User: The target is the RusA family crossover junction endodeoxyribonuclease from Aurantimonas coralicida.

Target sequence: MQAALFEDASSPVIRFAIAGEPVPQGSKVGQIVGRRVKFHGAVAVLEPKVLLTEQADMSTKTKGRDRLKKWRGRIETAAARAMLEWGTSAVLASERSEAVVSPFTFAVVLSAEFVLPRPPSHYKPSGDLTAKAKRDNAHPGKPDLSKLVRAVEDAMSGIVYGDDAQVQRYGAVFKRYAERGGRGGVIVEVKRLWSTSENTANTCTPSTAVDS

Starting minibinder sequence: SEPYFERLFAILIRNARRILNRNKDDDDDDDDDDADDNAEELRPYLSALREIKASSGASEFIRASVDDFFSEVSSQ

Predicted structure:
Amino acid sequence: MQAALFEDASSPVIRFAIAGEPVPQGSKVGQIVGRRVKFHGAVAVLEPKVLLTEQADMSTKTKGRDRLKKWRGRIETAAARAMLEWGTSAVLASERSEAVVSPFTFAVVLSAEFVLPRPPSHYKPSGDLTAKAKRDNAHPGKPDLSKLVRAVEDAMSGIVYGDDAQVQRYGAVFKRYAERGGRGGVIVEVKRLWSTSENTANTCTPSTAVDS
Amino acid sequence: SEPYFERLFAILIRNARRILNRNKDDDDDDDDDDADDNAEELRPYLSALREIKASSGASEFIRASVDDFFSEVSSQ
Repeated sequence: MQAALFEDASSPVIRFAIAGEPVPQGSKVGQIVGRRVKFHGAVAVLEPKVLLTEQADMSTKTKGRDRLKKWRGRIETAAARAMLEWGTSAVLASERSEAVVSPFTFAVVLSAEFVLPRPPSHYKPSGDLTAKAKRDNAHPGKPDLSKLVRAVEDAMSGIVYGDDAQVQRYGAVFKRYAERGGRGGVIVEVKRLWSTSENTANTCTPSTAVDS
Repeated sequence: SEPYFERLFAILIRNARRILNRNKDDDDDDDDDDADDNAEELRPYLSALREIKASSGASEFIRASVDDFFSEVSSQ
């Protein structure tokens, strides 16, 4: 594999990694947090102000939300750092400061590799992985992959892109067990979706020589 | 743009303050060895704020605000 196979350095791509066991994000819960005034002609009416809050997939109330807030904060920090680094590199390449200091406005492809700690049953008494565990790092249990992705998508809103609706496609999105003794983490990539990439078909298909 | 840098700054400061002040809004007091945990947890935020301050796009307001926050952390 050659370094010349990577994408153009000016492509809008960010990548970052976060250490620590990923935290799933459950359904949002509505809460009344205040009131606002709404007018119907000359009459003022108080309406409740509703806050949607993310509910952790864990059972506990305050501690579970605290853990999710911390995890999302780490994602936000890493995403902000990646955007600053990308923006700095793009400014140097293009001599345009404004174009690179804003959230992406285009559709994106999100890839996320979630890494989770292995349970004790995957280890021999010696501390080495069992033969079965060595062959298979697929993570088949809780937490749900979709809930792990939700935490990442929501945390990146307003930082990498304006709204997670801009995630038009997932690239590689999966969860796996960590290496021996690993504590877990997530590796995230966000890149521009090139609208013509699907029309080039598969570069390795048997029909490639016919169409050219 | 400066408004986007301000949003990034606000996000980082909010999350860093959450870590810095967690003892104040938490009745869970069974873990008072939080000094090392706070410092380690704050490190990525402080690193990001230093990068924002060093950025050529950072305004004088942002630079001063980062300095003020570091002073706040030091007076903790």

Advisor: All structures and binding changes here are computed predictions, unconfirmed by measurement.

User: Is I11->F in the binder likely to strengthen binding?

Advisor: No, it is predicted to weaken it. I11, on the binder's first helix, rests against the target's E76 and I159. With phenylalanine, no reliable binding arrangement emerges, perhaps because the ring is too bulky there.

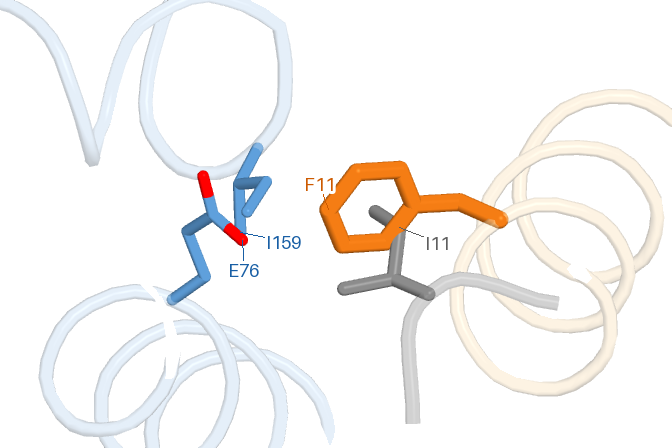
I11->F beside target E76 and I159, with the old side chain gray, the new one orange and target residues blue. Only one of the repeated predictions is pictured each time, with dashes for its possible hydrogen bonds; only those that persist from model to model count as bonds in the text.

User: Is the design a worse binder than the parent after L8->A?

Advisor: Yes, it is predicted to bind worse. L8 lies against the target's A80 and L84, and alanine probably leaves that hydrophobic patch underfilled. The variant cannot be placed with confidence.

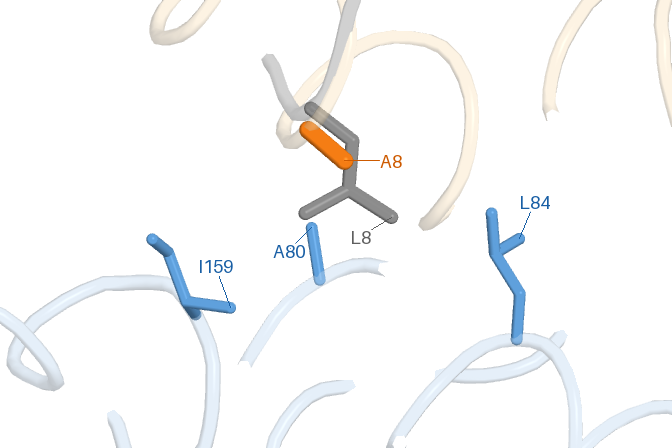
L8->A near target A80, L84 and I159.

User: Judge the L8->Y/R14->H/P44->Q variant: does binding drop?

Advisor: Yes, predicted binding drops. The substitutions replace the hydrophobic L8, remove R14's salt bridge to target E76, and change a proline that only grazes target T77 and R81. The resulting complex is too uncertain to read, and no single substitution can be blamed.

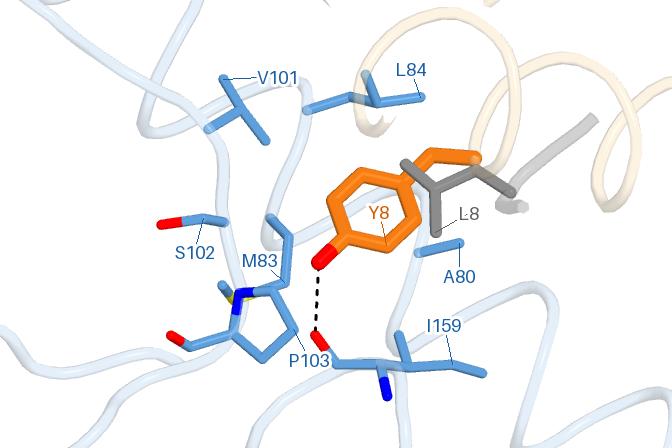
L8->Y among target residues including A80, L84 and I159.

User: Is the Y4->H variant going to bind worse?

Advisor: Yes, worse in the prediction, with no dependable pose. Y4 nestles against target V101, S102, P103 and I159 and hydrogen-bonds to the I159 backbone. The shorter histidine probably cannot do both jobs.

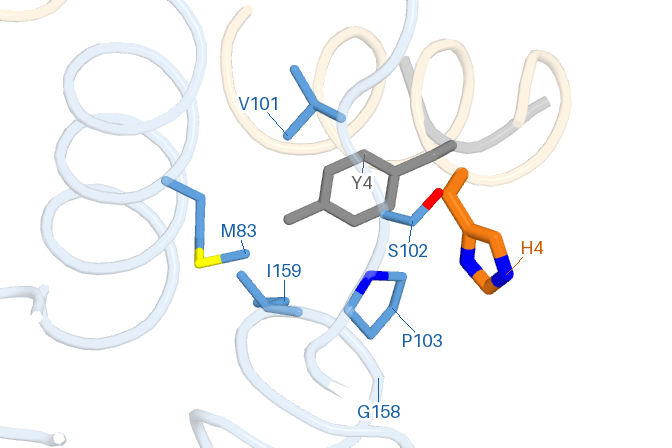
Y4->H near target V101, S102, P103 and I159.

User: Is I11->V likely to strengthen binding?

Advisor: No, it is predicted to be neutral, so the parent stays. The binder shifts, but valine keeps isoleucine's contacts with target E76 and I159. This position seems to accept a smaller branched side chain more readily than a ring.

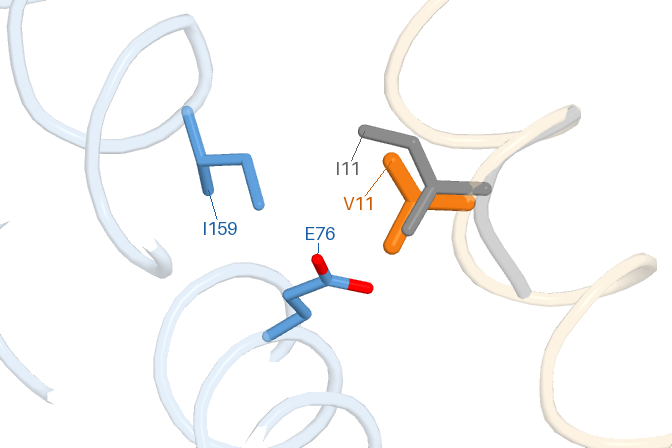
I11->V beside target E76 and I159.

User: Does R7->K/P44->D/Y45->D make a worse binder than the parent?

Advisor: No, it is predicted to bind better, and becomes the parent. R7 only brushes target G158, whereas K7 hydrogen-bonds to its backbone. On the second helix, D44 settles against target R81. Position 45 trades a hydrogen bond to the target's G73 backbone and packing on T77 for a salt bridge with R81. As the binder moves, its D37 also pairs with target R183. Acidic groups plausibly suit this arginine-rich surface, though no substitution can be credited alone.

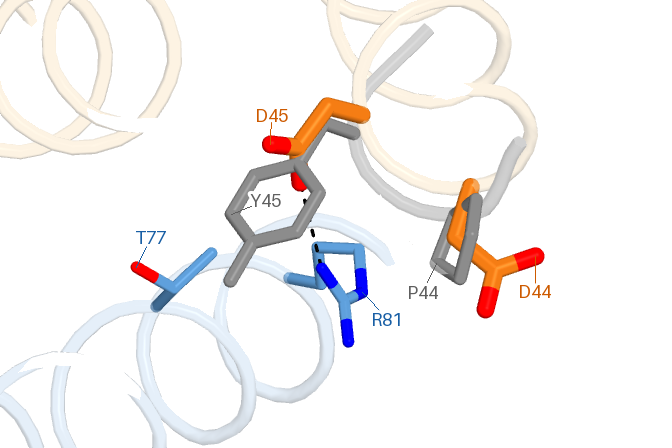
P44->D and Y45->D near target T77 and R81, with the old binder laid onto the new pose.

User: Judge E41->A: does binding drop?

Advisor: No, predicted binding climbs sharply, and this becomes the parent. The binder gives up E41's salt bridge with target R74, and alanine merely skims R81. In the shifted pose, binder Y4 leaves target I159 for M83, F5 reaches G87, and A48 meets E85. The small side chain may let the helices seat better, but the contacts do not clearly explain so large a gain.

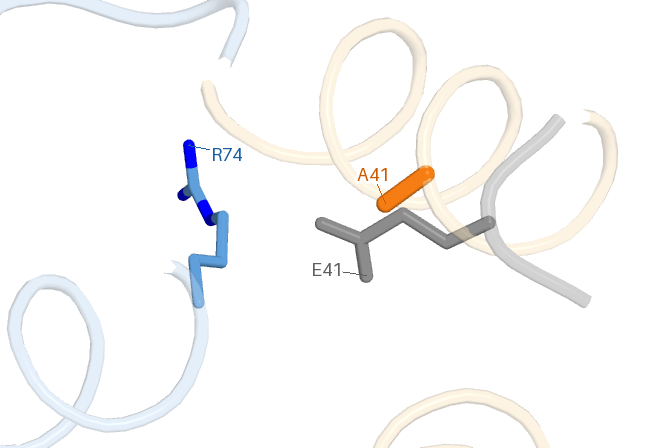
E41->A beside target R74.

User: Is the I13->T variant going to bind worse?

Advisor: No, better by prediction, so it is the new parent. Neither residue makes lasting contact with the target, so the effect is presumably indirect. The binder resettles with Y4 and L8 against target I159 and K7 against G158, while Y4 leaves M83 and F5 leaves G87 and V101.

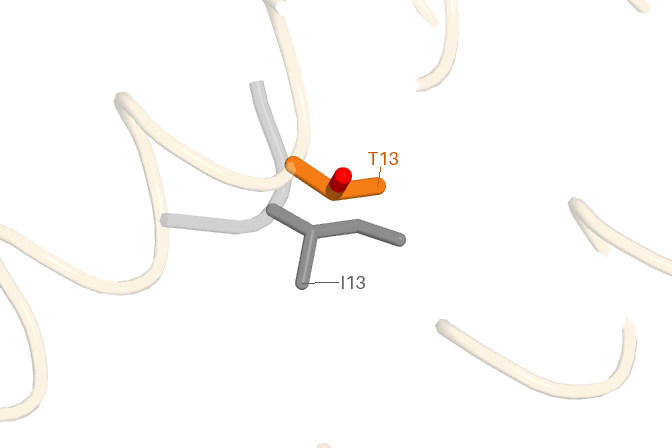
I13->T, with the old binder laid onto the new pose and no target residue close enough to draw.

User: Is L12->F likely to strengthen binding?

Advisor: No, the prediction is weaker binding. L12 sits on target T77, and phenylalanine extends to A80 and R81 as well. However, binder F5 comes off target L84, L8 off I159 and I11 off E76. The ring seems to gain contacts at its neighbours' expense.

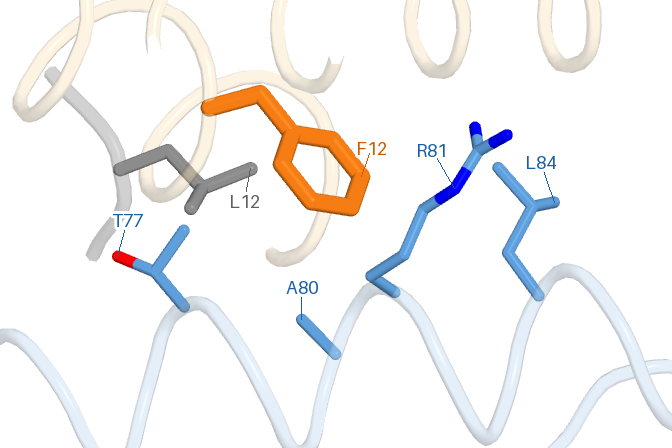
L12->F beside target T77, A80, R81 and L84.

User: Is it a worse binder than the parent after S47->N?

Advisor: Yes, it is predicted to bind much worse. S47 lightly touches target R81, and asparagine has no steady partner. The binder shifts, taking Y4 and L8 off target I159. The local contacts do not explain why.

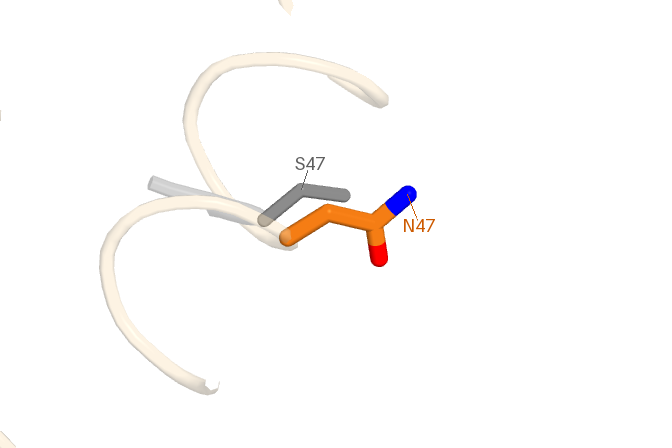
S47->N, with the old binder laid onto the new pose and no target residue within drawing range.

User: Judge F5->Y/L12->F/S55->M: does binding drop?

Advisor: Yes, it is predicted to drop. Position 5 leaves target L84 to lie on V101 and hydrogen-bond to its backbone. F12 spreads from T77 to A80, R81 and L84, and M55 touches L84 and V101, where serine had no steady contact. Yet binder L8 loses target I159 and N15 loses G73, which may outweigh those additions.

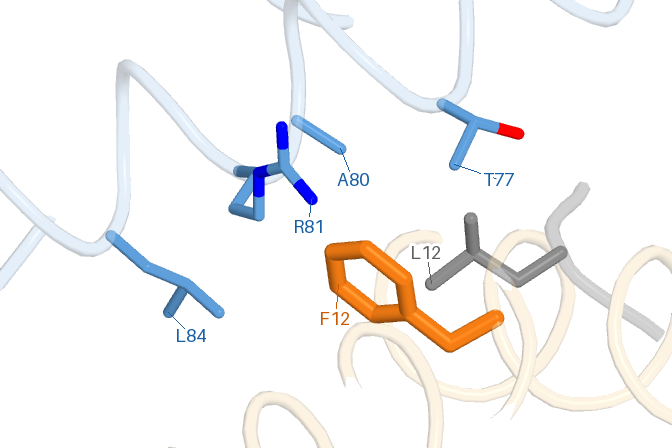
L12->F in this variant, near target T77, A80, R81 and L84.

User: Is the S47->D variant going to bind worse?

Advisor: No, about equally in the prediction, and it is not kept. Like serine, aspartate only grazes target R81. Binder E51 is no longer close to the like-charged target E85, without evident benefit. Since aspartate and asparagine are similar in size, bulk alone is unlikely to explain S47->N.

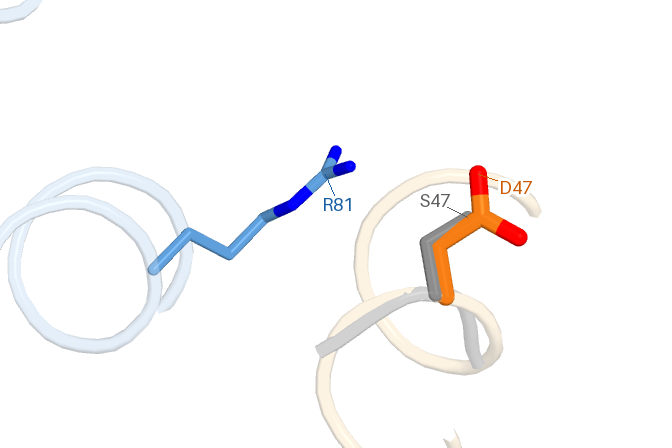
S47->D near target R81.

User: Is F5->Y alone likely to strengthen binding?

Advisor: No, predicted binding weakens. Tyrosine keeps target L84 and adds V101, and binder D30 and D31 form salt bridges with target K63 and K70. But L8 again loses I159, and N15 loses G73. Accommodating the hydroxyl may pull the first helix out of place.

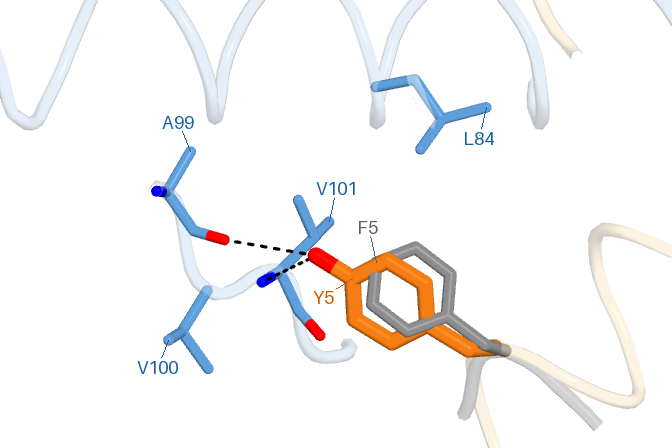
F5->Y near target L84, A99, V100 and V101.

User: Does A48->H make a worse binder than the parent?

Advisor: Yes, a far worse one by prediction. Histidine retains alanine's packing on target R81 and adds a hydrogen bond to E85. Its bulk may lever the binder aside, since K7, L8 and L12 lose their packing on target G158, I159 and T77, respectively.

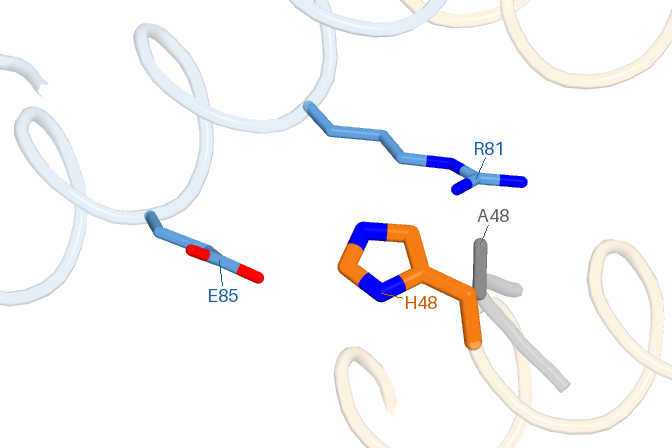
A48->H beside target R81 and E85, with the old binder laid onto the new pose.

User: Judge F5->Y/L12->F/I52->L: does binding drop?

Advisor: Yes, predicted binding drops steeply. Position 5 moves from target L84 to V100, hydrogen-bonding to its backbone, and position 12 moves from T77 to R81 and L84. L52 stays on L84, as isoleucine does, while binder Y4 and L8 lose target I159. Both aromatic substitutions are unfavorable alone, so the part I52->L plays is unclear.

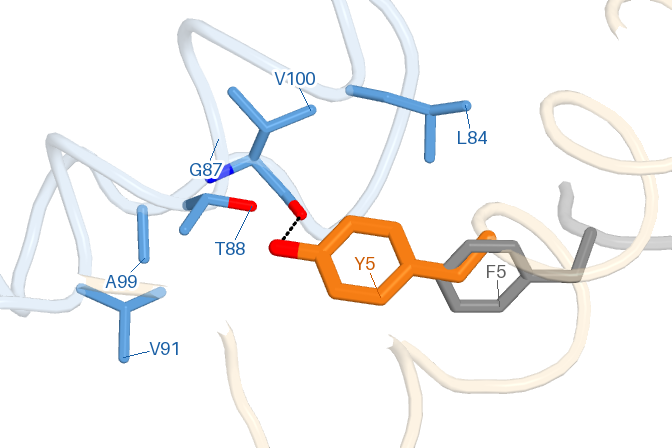
F5->Y in this variant, near target residues including L84, A99 and V100.

User: Is the F5->Y/A10->S/A48->G variant going to bind worse?

Advisor: Yes, it is predicted to be worse. Y5 adds target V101 to its L84 contact, and position 10 has no steady partner before or after. Glycine at 48 gives up alanine's packing on R81, only brushing it and E85. Binder Y4 and L8 again lose target I159. F5->Y could account for the decline, though glycine may also loosen the helix.

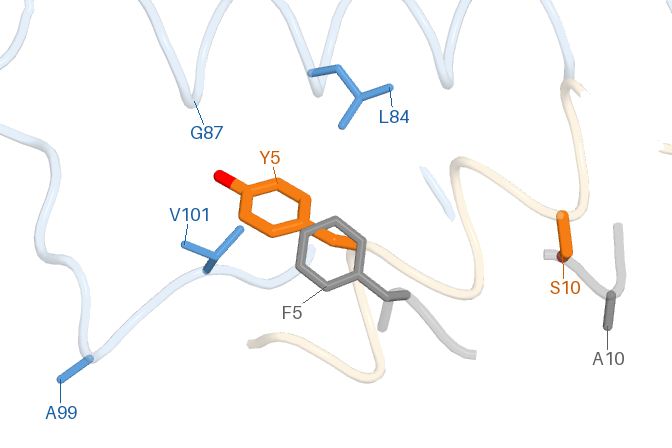
F5->Y and A10->S, with target L84, G87, A99 and V101.

User: Which design is best overall, and what does this target want?

Advisor: The best carries R7->K/I13->T/E41->A/P44->D/Y45->D and is predicted to bind far better than the starting design.

Its sequence is: SEPYFEKLFAILTRNARRILNRNKDDDDDDDDDDADDNAEALRDDLSALREIKASSGASEFIRASVDDFFSEVSSQ

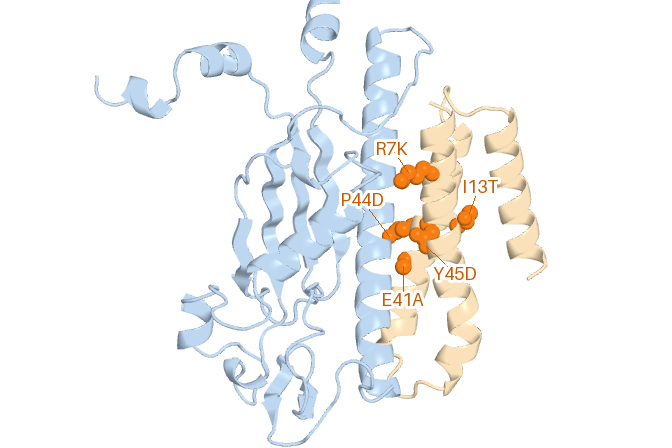
The final complex, with the target pale blue, the binder pale orange and side chains that differ from the start as orange spheres.

The predictions favor a closely fitted first helix. It needs tyrosine at 4 for the target's V101 to P103 loop and I159, phenylalanine at 5 against L84, and leucine at 8 across A80, L84 and I159. Isoleucine or valine suits 11, and leucine suits 12, against target T77. Binder R14 and N15 supply polar partners for target E76, and threonine is preferred to isoleucine at 13, away from the interface.

On the second helix, the predictions favor alanine at 41 and 48, with acidic residues facing the target's arginines. Binder D37 pairs with R183, E40 with R74 and R183, and D44 and E51 with R81. D45 ends up hydrogen-bonded to target T77, while I52 covers L84. K7, D44 and D45 are supported only as a group.

The predictions disfavor histidine at 4 or 48, tyrosine at 5, alanine at 8, phenylalanine at 11 or 12, and asparagine at 47. An added contact is no guarantee of a predicted gain, especially when it comes with L8 slipping off the target's I159.